# Reading a nanobody's interface with FliS

Our starting design is a nanobody modelled against FliS, a flagellar secretion chaperone from Bacillota. All the structures and binding effects here come from computation, and none has been measured.

Target sequence: MKRGDSMDRYSNGYEVYQENQISTSSRSGLLLMLYDGALKFLRFALTAMEEKKVEEAHGNLVKVQDILNELMATLNFDAGEIAGKLYSLYEYMNQELIDANIQKDSEKVEKVYGMLEELRNAWAKAMDPA

Starting nanobody: QVQLVETGGGLVQAGGSLRLSCAASGNISSLVITGWFRQAPGKQRELVAAIKSDGSTGYADSVKGRFTISRDNTKGSVYLQMNSLKPEDTAVYYCAAIYRDSSGRHRHYWGRGTQVTVSS

In silico complex, binder last:
């Protein structure tokens, strides 16, 4: 497992970031919707790759990259130190998907799926402490 | 497309300073974020510092207090001032940026990198 792959190592950072940046339910909902959209497009990409539908897989991976770019663009570095770690992690995912698309490597897509799923769960936990 | 070019790398003794520059060329409609990343041999690329268009900045823990990221809004150039350099700062330093195009989509670009070597 690569550095930064376990989201549990940053559990306090997510809570601090949420308190400082995501203070309303609409912001919290939007963040989780972006993650759920990315996970959906990754599932579509994996299915397309399995069926050897190259153009469909490409389109879905590009949609995930668009979501990653949006997540990076909206980071607030004043909301907590985890923002820099998230930027680095999103950049890593973005590169893995570019490589996966070029190499037709579904293992890289599955890895990014797992990472985003862990991140989503960490955010959901931070947003619902009770 | 946008092309990013890093300059200012080189060899410096421990305790010394370097200033890296990231210049963008091409159609730059709206810069959102510029980041400096570094990669030492055999290691993963890691974020060093980032600056958003609103001026907010973020730093890796390992460089806080020693490195300063800044931007010349007139030229669009982004700088990384590296003070109190240590041998563990030795790496290829890459500039990366996200721009918002006229359709509202975020586009992502990387430079080719510049070598920084800190001798003890």

Numbering runs sequentially along each chain rather than following an antibody scheme.

The nanobody lies across a mostly helical surface. Its I33, F37, L47 and A50 gather around the target's F77 and Y87, while K52 hydrogen-bonds to the target backbone. CDR3 reaches the target's D66, N69, E70, M72, A73 and E91. Each candidate carries one substitution and is compared with the template, the best design up to that point.

## 1. Any binding benefit from H108R?

Prediction: Yes, a benefit is expected.

In CDR3, H108 leans against the target's E91 and hydrogen-bonds to it. Arginine forms a salt bridge there and also reaches the target's N69, M72 and N94, while the binder's I98 picks up target A73. A long, positively charged side chain seems a good match for this acidic spot. H108R enters the template.

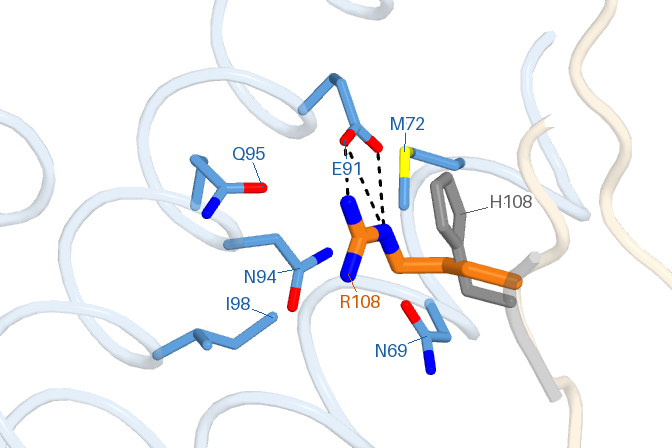
H108R near target N69, M72, E91 and N94, with the old side chain in gray, the new one in orange and target residues in blue. These views use one predicted model apiece and draw its polar contacts as dashes; the text goes by what most predictions agree on, which may be fewer bonds.

## 2. What does I51P do to target engagement?

Prediction: Probably much weaker engagement.

I51, in CDR2, only grazes the target's F77, yet the proline candidate cannot be placed on the target with any confidence. Proline restricts the backbone and lacks an amide hydrogen, so it may distort the strand carrying the binder's A50 and K52, both of which engage the target. The template keeps isoleucine.

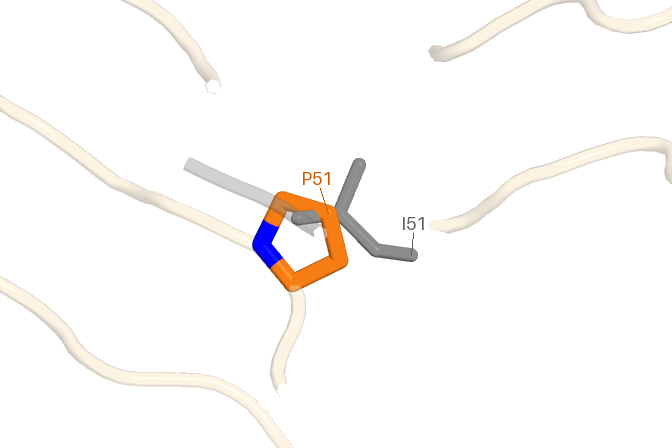
I51P laid onto the template's pose, with no target residue near enough to draw.

## 3. After V32L, how well does the nanobody bind?

Prediction: Probably less well than before.

Valine and leucine at this CDR1 position both touch the target's A73, but the surroundings change. The binder's H106 loses A73 and its R108 loses target N69 and M72, although its I98 gains N69. The longer side chain may nudge CDR3 out of its preferred position. Valine stays.

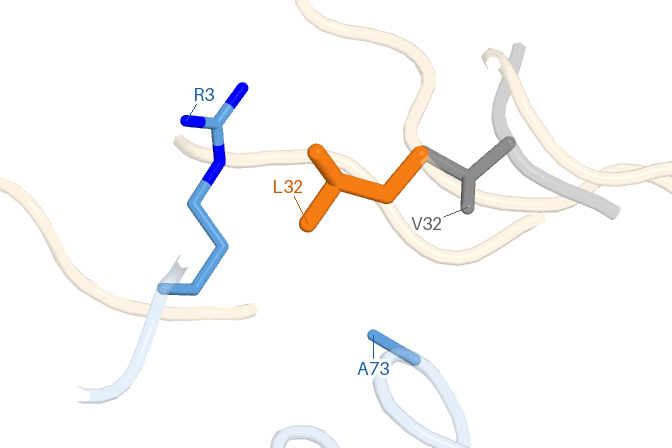
V32L with target R3 and A73.

## 4. Any binding benefit from H106V?

Prediction: No benefit, no harm.

H106, in CDR3, rests against the target's N69 and A73 and hydrogen-bonds to E70. Valine trades that bond for simple contact with E70 and preserves the backbone hydrogen bond to N69. Elsewhere, the binder's R100 gains a salt bridge to target E70 and its I98 meets target Y87. Either the histidine's bond matters little or these gains offset its loss. The template is unchanged.

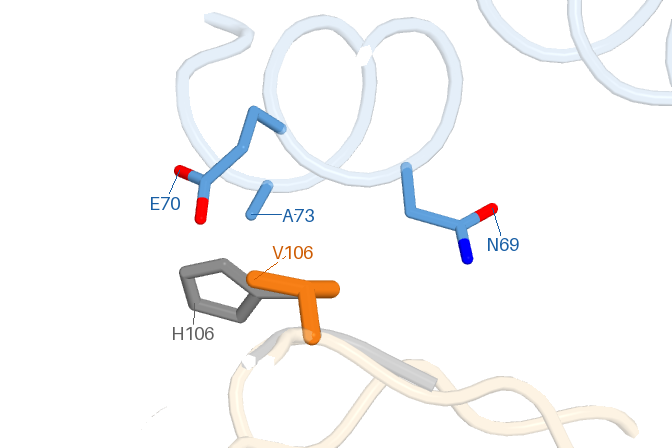
H106V with target N69, E70 and A73.

## 5. What does R108D do to target engagement?

Prediction: Engagement probably falls sharply.

R108 pairs with the target's E91 and lies against N69, M72 and N94. With aspartate, no reliable bound arrangement emerges. A short acidic side chain would likely lose that reach and repel E91, which fits the predicted preference for arginine over histidine. Arginine remains.

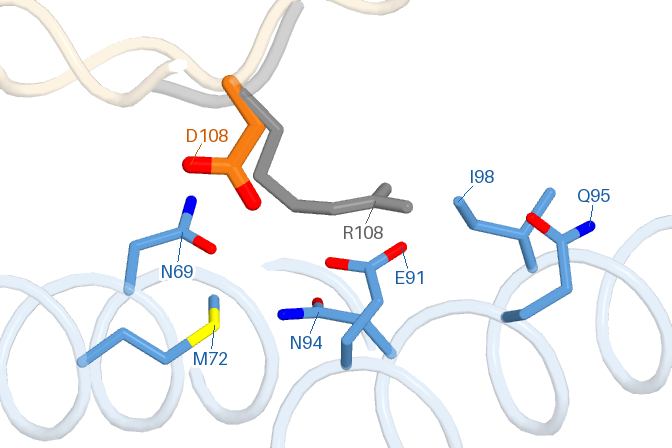
R108D laid onto the template's pose, near target N69, M72, E91 and N94.

## 6. After G58N, how well does the nanobody bind?

Prediction: Probably better than before.

With no side chain, G58 in CDR2 hardly meets the target's F77. Asparagine settles against that ring and hydrogen-bonds to the backbone of G80, in a target loop. Meanwhile, the binder's R108 gains a hydrogen bond to target Q95 and lets go of N69 and M72. Asparagine plausibly fills an empty space with a group suited to exposed backbone. G58N joins H108R in the template.

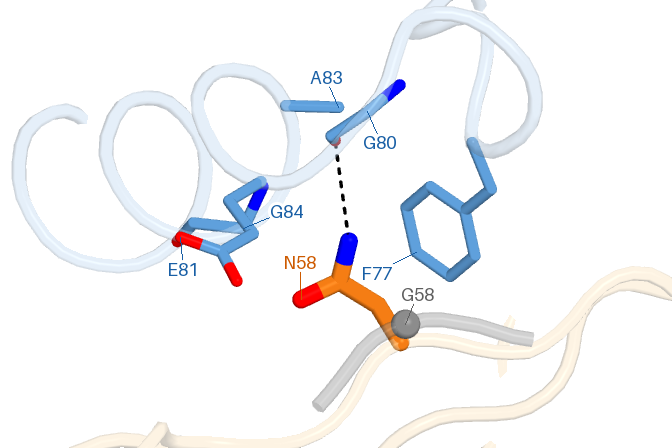
G58N with target F77, G80, E81 and G84.

## 7. Any binding benefit from S56K?

Prediction: Neither a gain nor a loss is expected.

S56 sits in CDR2, just brushing the target's F77 and D78. Lysine reaches D78 and forms a salt bridge. At the edge of an interface, water competes for both charges and a flexible side chain pays to hold still, which may cancel the attraction. Serine is retained.

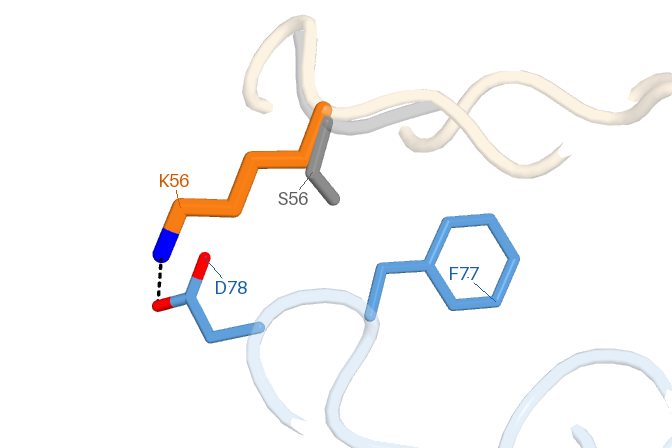
S56K with target F77 and D78.

## 8. What does I98G do to target engagement?

Prediction: Probably far weaker engagement.

The binder's I98, in CDR3, covers the target's M72 and A73, whereas glycine makes no lasting contact. The binder's R108 shifts from target N94 and Q95 toward N69 and M72, and its H106 presses closer to target E70. Removing the isoleucine probably leaves a hydrophobic gap and may loosen the loop. It stays in the template.

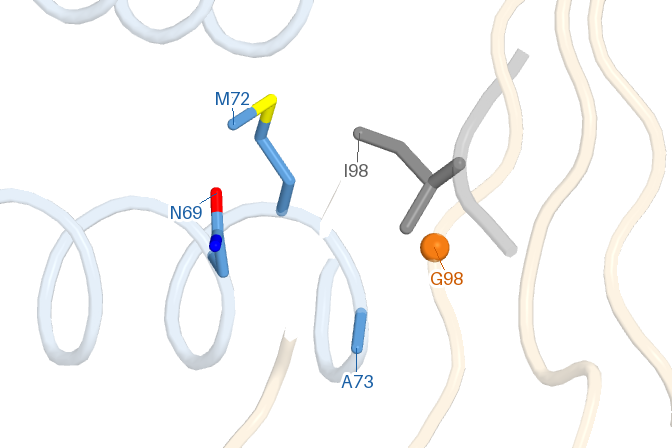
I98G with target N69, M72 and A73.

## 9. After K52R, how well does the nanobody bind?

Prediction: Probably about as well as before.

K52, in CDR2, hydrogen-bonds to the backbone of the target's A73 and L75 and lies along F77. Arginine does the same, though the binder's R108 loses its bond to target Q95. Both side chains offer a long stem tipped with hydrogen-bond donors, which appears to be what this site needs. Lysine is kept.

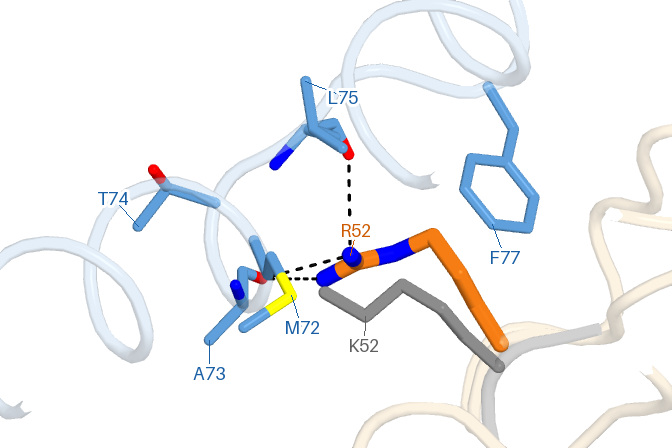
K52R with target A73, L75 and F77.

## 10. Any binding benefit from I33L?

Prediction: Yes, binding is expected to improve.

I33, in CDR1, nestles against the target's F77 and Y87. Leucine keeps both and adds M72. It has the same volume but branches farther from the backbone, which may fit this hydrophobic patch better.

The neighbors adjust too. The binder's W110 gains a hydrogen bond to target E91, and its I98 moves from target A73 to N69. Binder Q44 loses contact with target Y92, and binder R108 loses its bond to target Q95. I33L is carried forward with H108R and G58N.

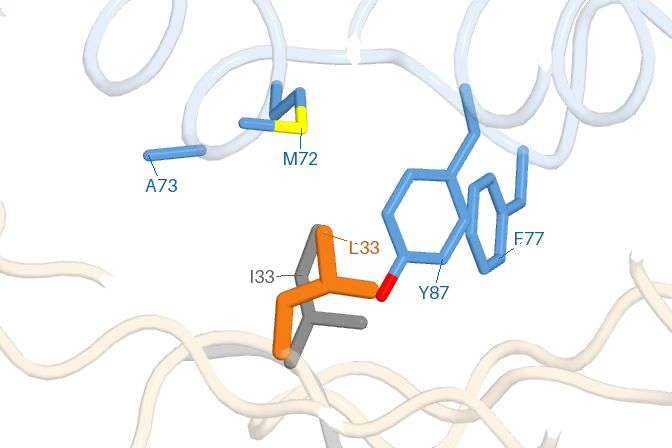
I33L with target M72, A73, F77 and Y87.

## 11. What does T57W do to target engagement?

Prediction: Probably no change in engagement.

T57, in CDR2, only skims the target's F77, and tryptophan does no more despite its size. The side chain probably points away from the interface, where extra hydrophobic surface has nothing to meet. Threonine stays.

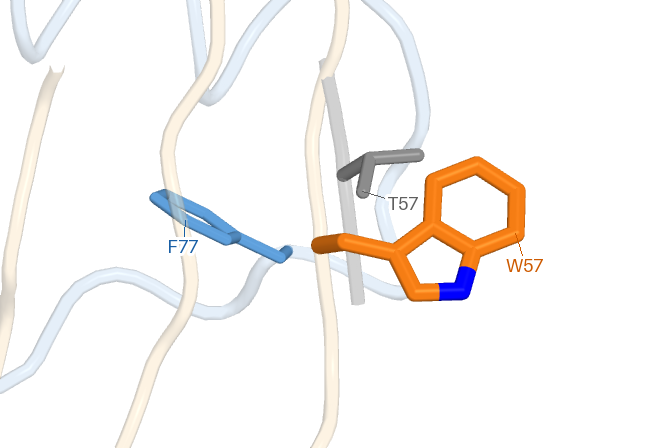
T57W with target F77.

## 12. After H106F, how well does the nanobody bind?

Prediction: Probably much as it did before.

Like valine earlier, phenylalanine touches the target's N69, E70 and A73 and keeps the backbone hydrogen bond to N69, while giving up histidine's bond to E70. With such different side chains faring alike, this CDR3 position seems to contribute mainly through its backbone and general surface contact. The template keeps histidine.

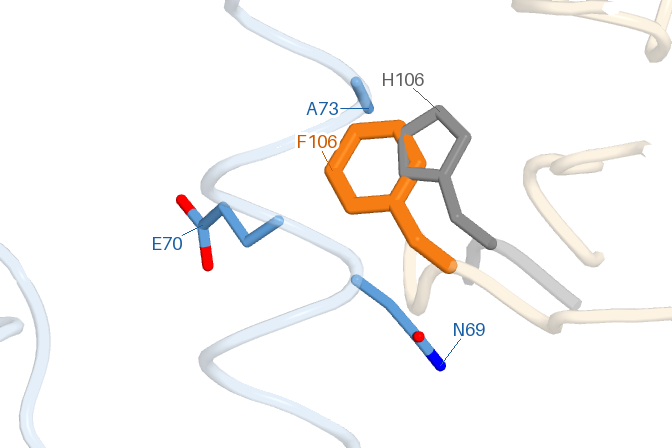
H106F with target N69, E70 and A73.

## 13. Any binding benefit from G35N?

Prediction: None. It looks like a serious liability.

G35, in CDR1, hydrogen-bonds to the target's Y87 through its backbone. Asparagine also bonds to Y87 and presses against it, but nearby contacts suffer. The binder's L33 loses target M72, its A50 loses Y87 and its I98 loses N69, though its R108 regains M72. Glycine probably leaves room for the tyrosine, so an added side chain crowds the interface. Glycine remains.

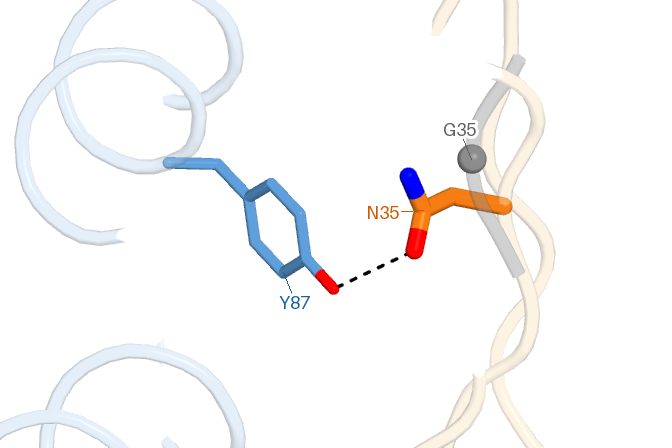
G35N with target Y87.

## 14. What does I98W do to target engagement?

Prediction: Probably a large drop in engagement.

The binder's I98 now touches the target's N69, and tryptophan lies over M72 and A73 instead. Binder V32 loses target A73, binder L33 loses M72 and binder F37 loses Y87. New contacts appear in the framework, from binder Q44, L47 and D61 to target Y92, S88 and E81, respectively.

The bulky ring may be tilting the nanobody off its hydrophobic core. Together with the glycine result, this suggests that the position needs a medium-sized side chain. Isoleucine is retained.

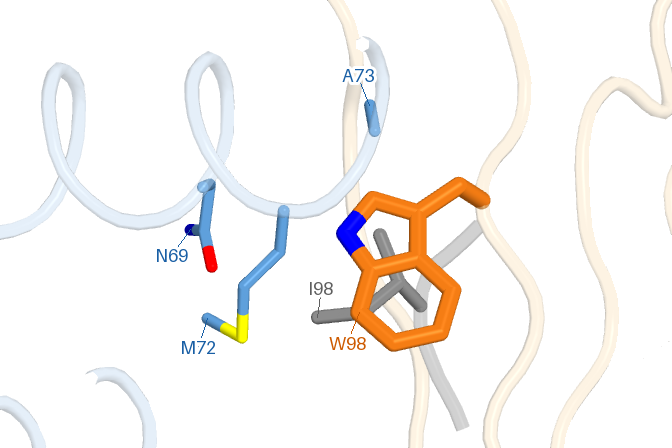
I98W with target N69, M72 and A73.

## 15. After R105M, how well does the nanobody bind?

Prediction: Probably about equally well.

R105, in CDR3, forms a salt bridge with the target's D66. Methionine stays in contact with D66 but has no charge to pair with it. The bridge seems to add little beyond that contact, perhaps because it is exposed to water. The template is unchanged.

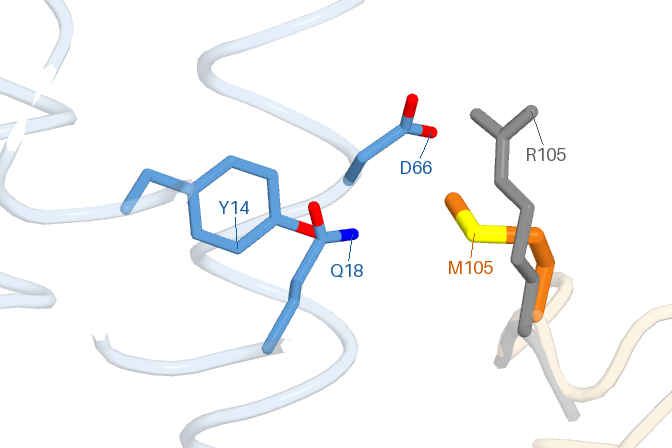
R105M with target Y14, Q18 and D66.

## What FliS wants from a binder

The best design overall is I33L+G58N+H108R. It is predicted to bind far better than the starting nanobody, and its interface is modelled with confidence.

Final sequence: QVQLVETGGGLVQAGGSLRLSCAASGNISSLVLTGWFRQAPGKQRELVAAIKSDGSTNYADSVKGRFTISRDNTKGSVYLQMNSLKPEDTAVYYCAAIYRDSSGRHRRYWGRGTQVTVSS

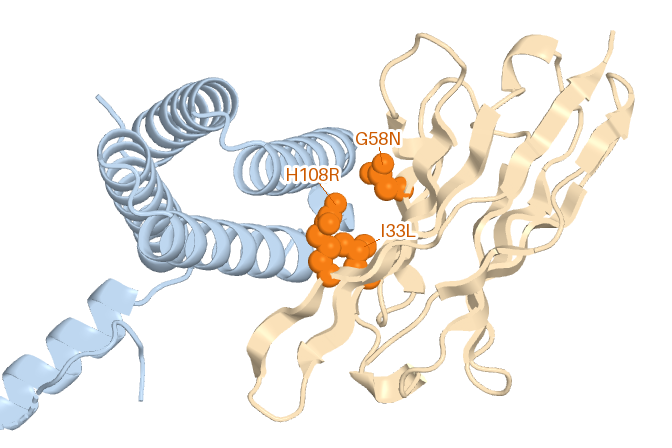
The final complex, with the target in pale blue, the nanobody in pale orange and side chains that differ from the start as orange spheres.

The predictions favor a close hydrophobic fit around the target's M72, A73, F77 and Y87. On the binder, that means valine at 32, leucine at 33, glycine at 35 and isoleucine at 98, alongside the untested F37, L47 and A50. Binder position 58 favors asparagine over glycine. Its contact with target F77 persists in the final model, though its bond to G80 does not.

Among polar contacts, the predictions favor arginine at binder position 108, facing the target's E91 alongside binder W110. Either lysine or arginine at 52 serves the target backbone at A73 and L75. Binder positions 56, 57, 105 and 106 tolerate the substitutions tried, and salt bridges to target D66 or D78 bring no clear advantage.

The models argue against an acidic residue at binder position 108, proline at 51, extra bulk at 32 or 35, and either emptying or overfilling position 98.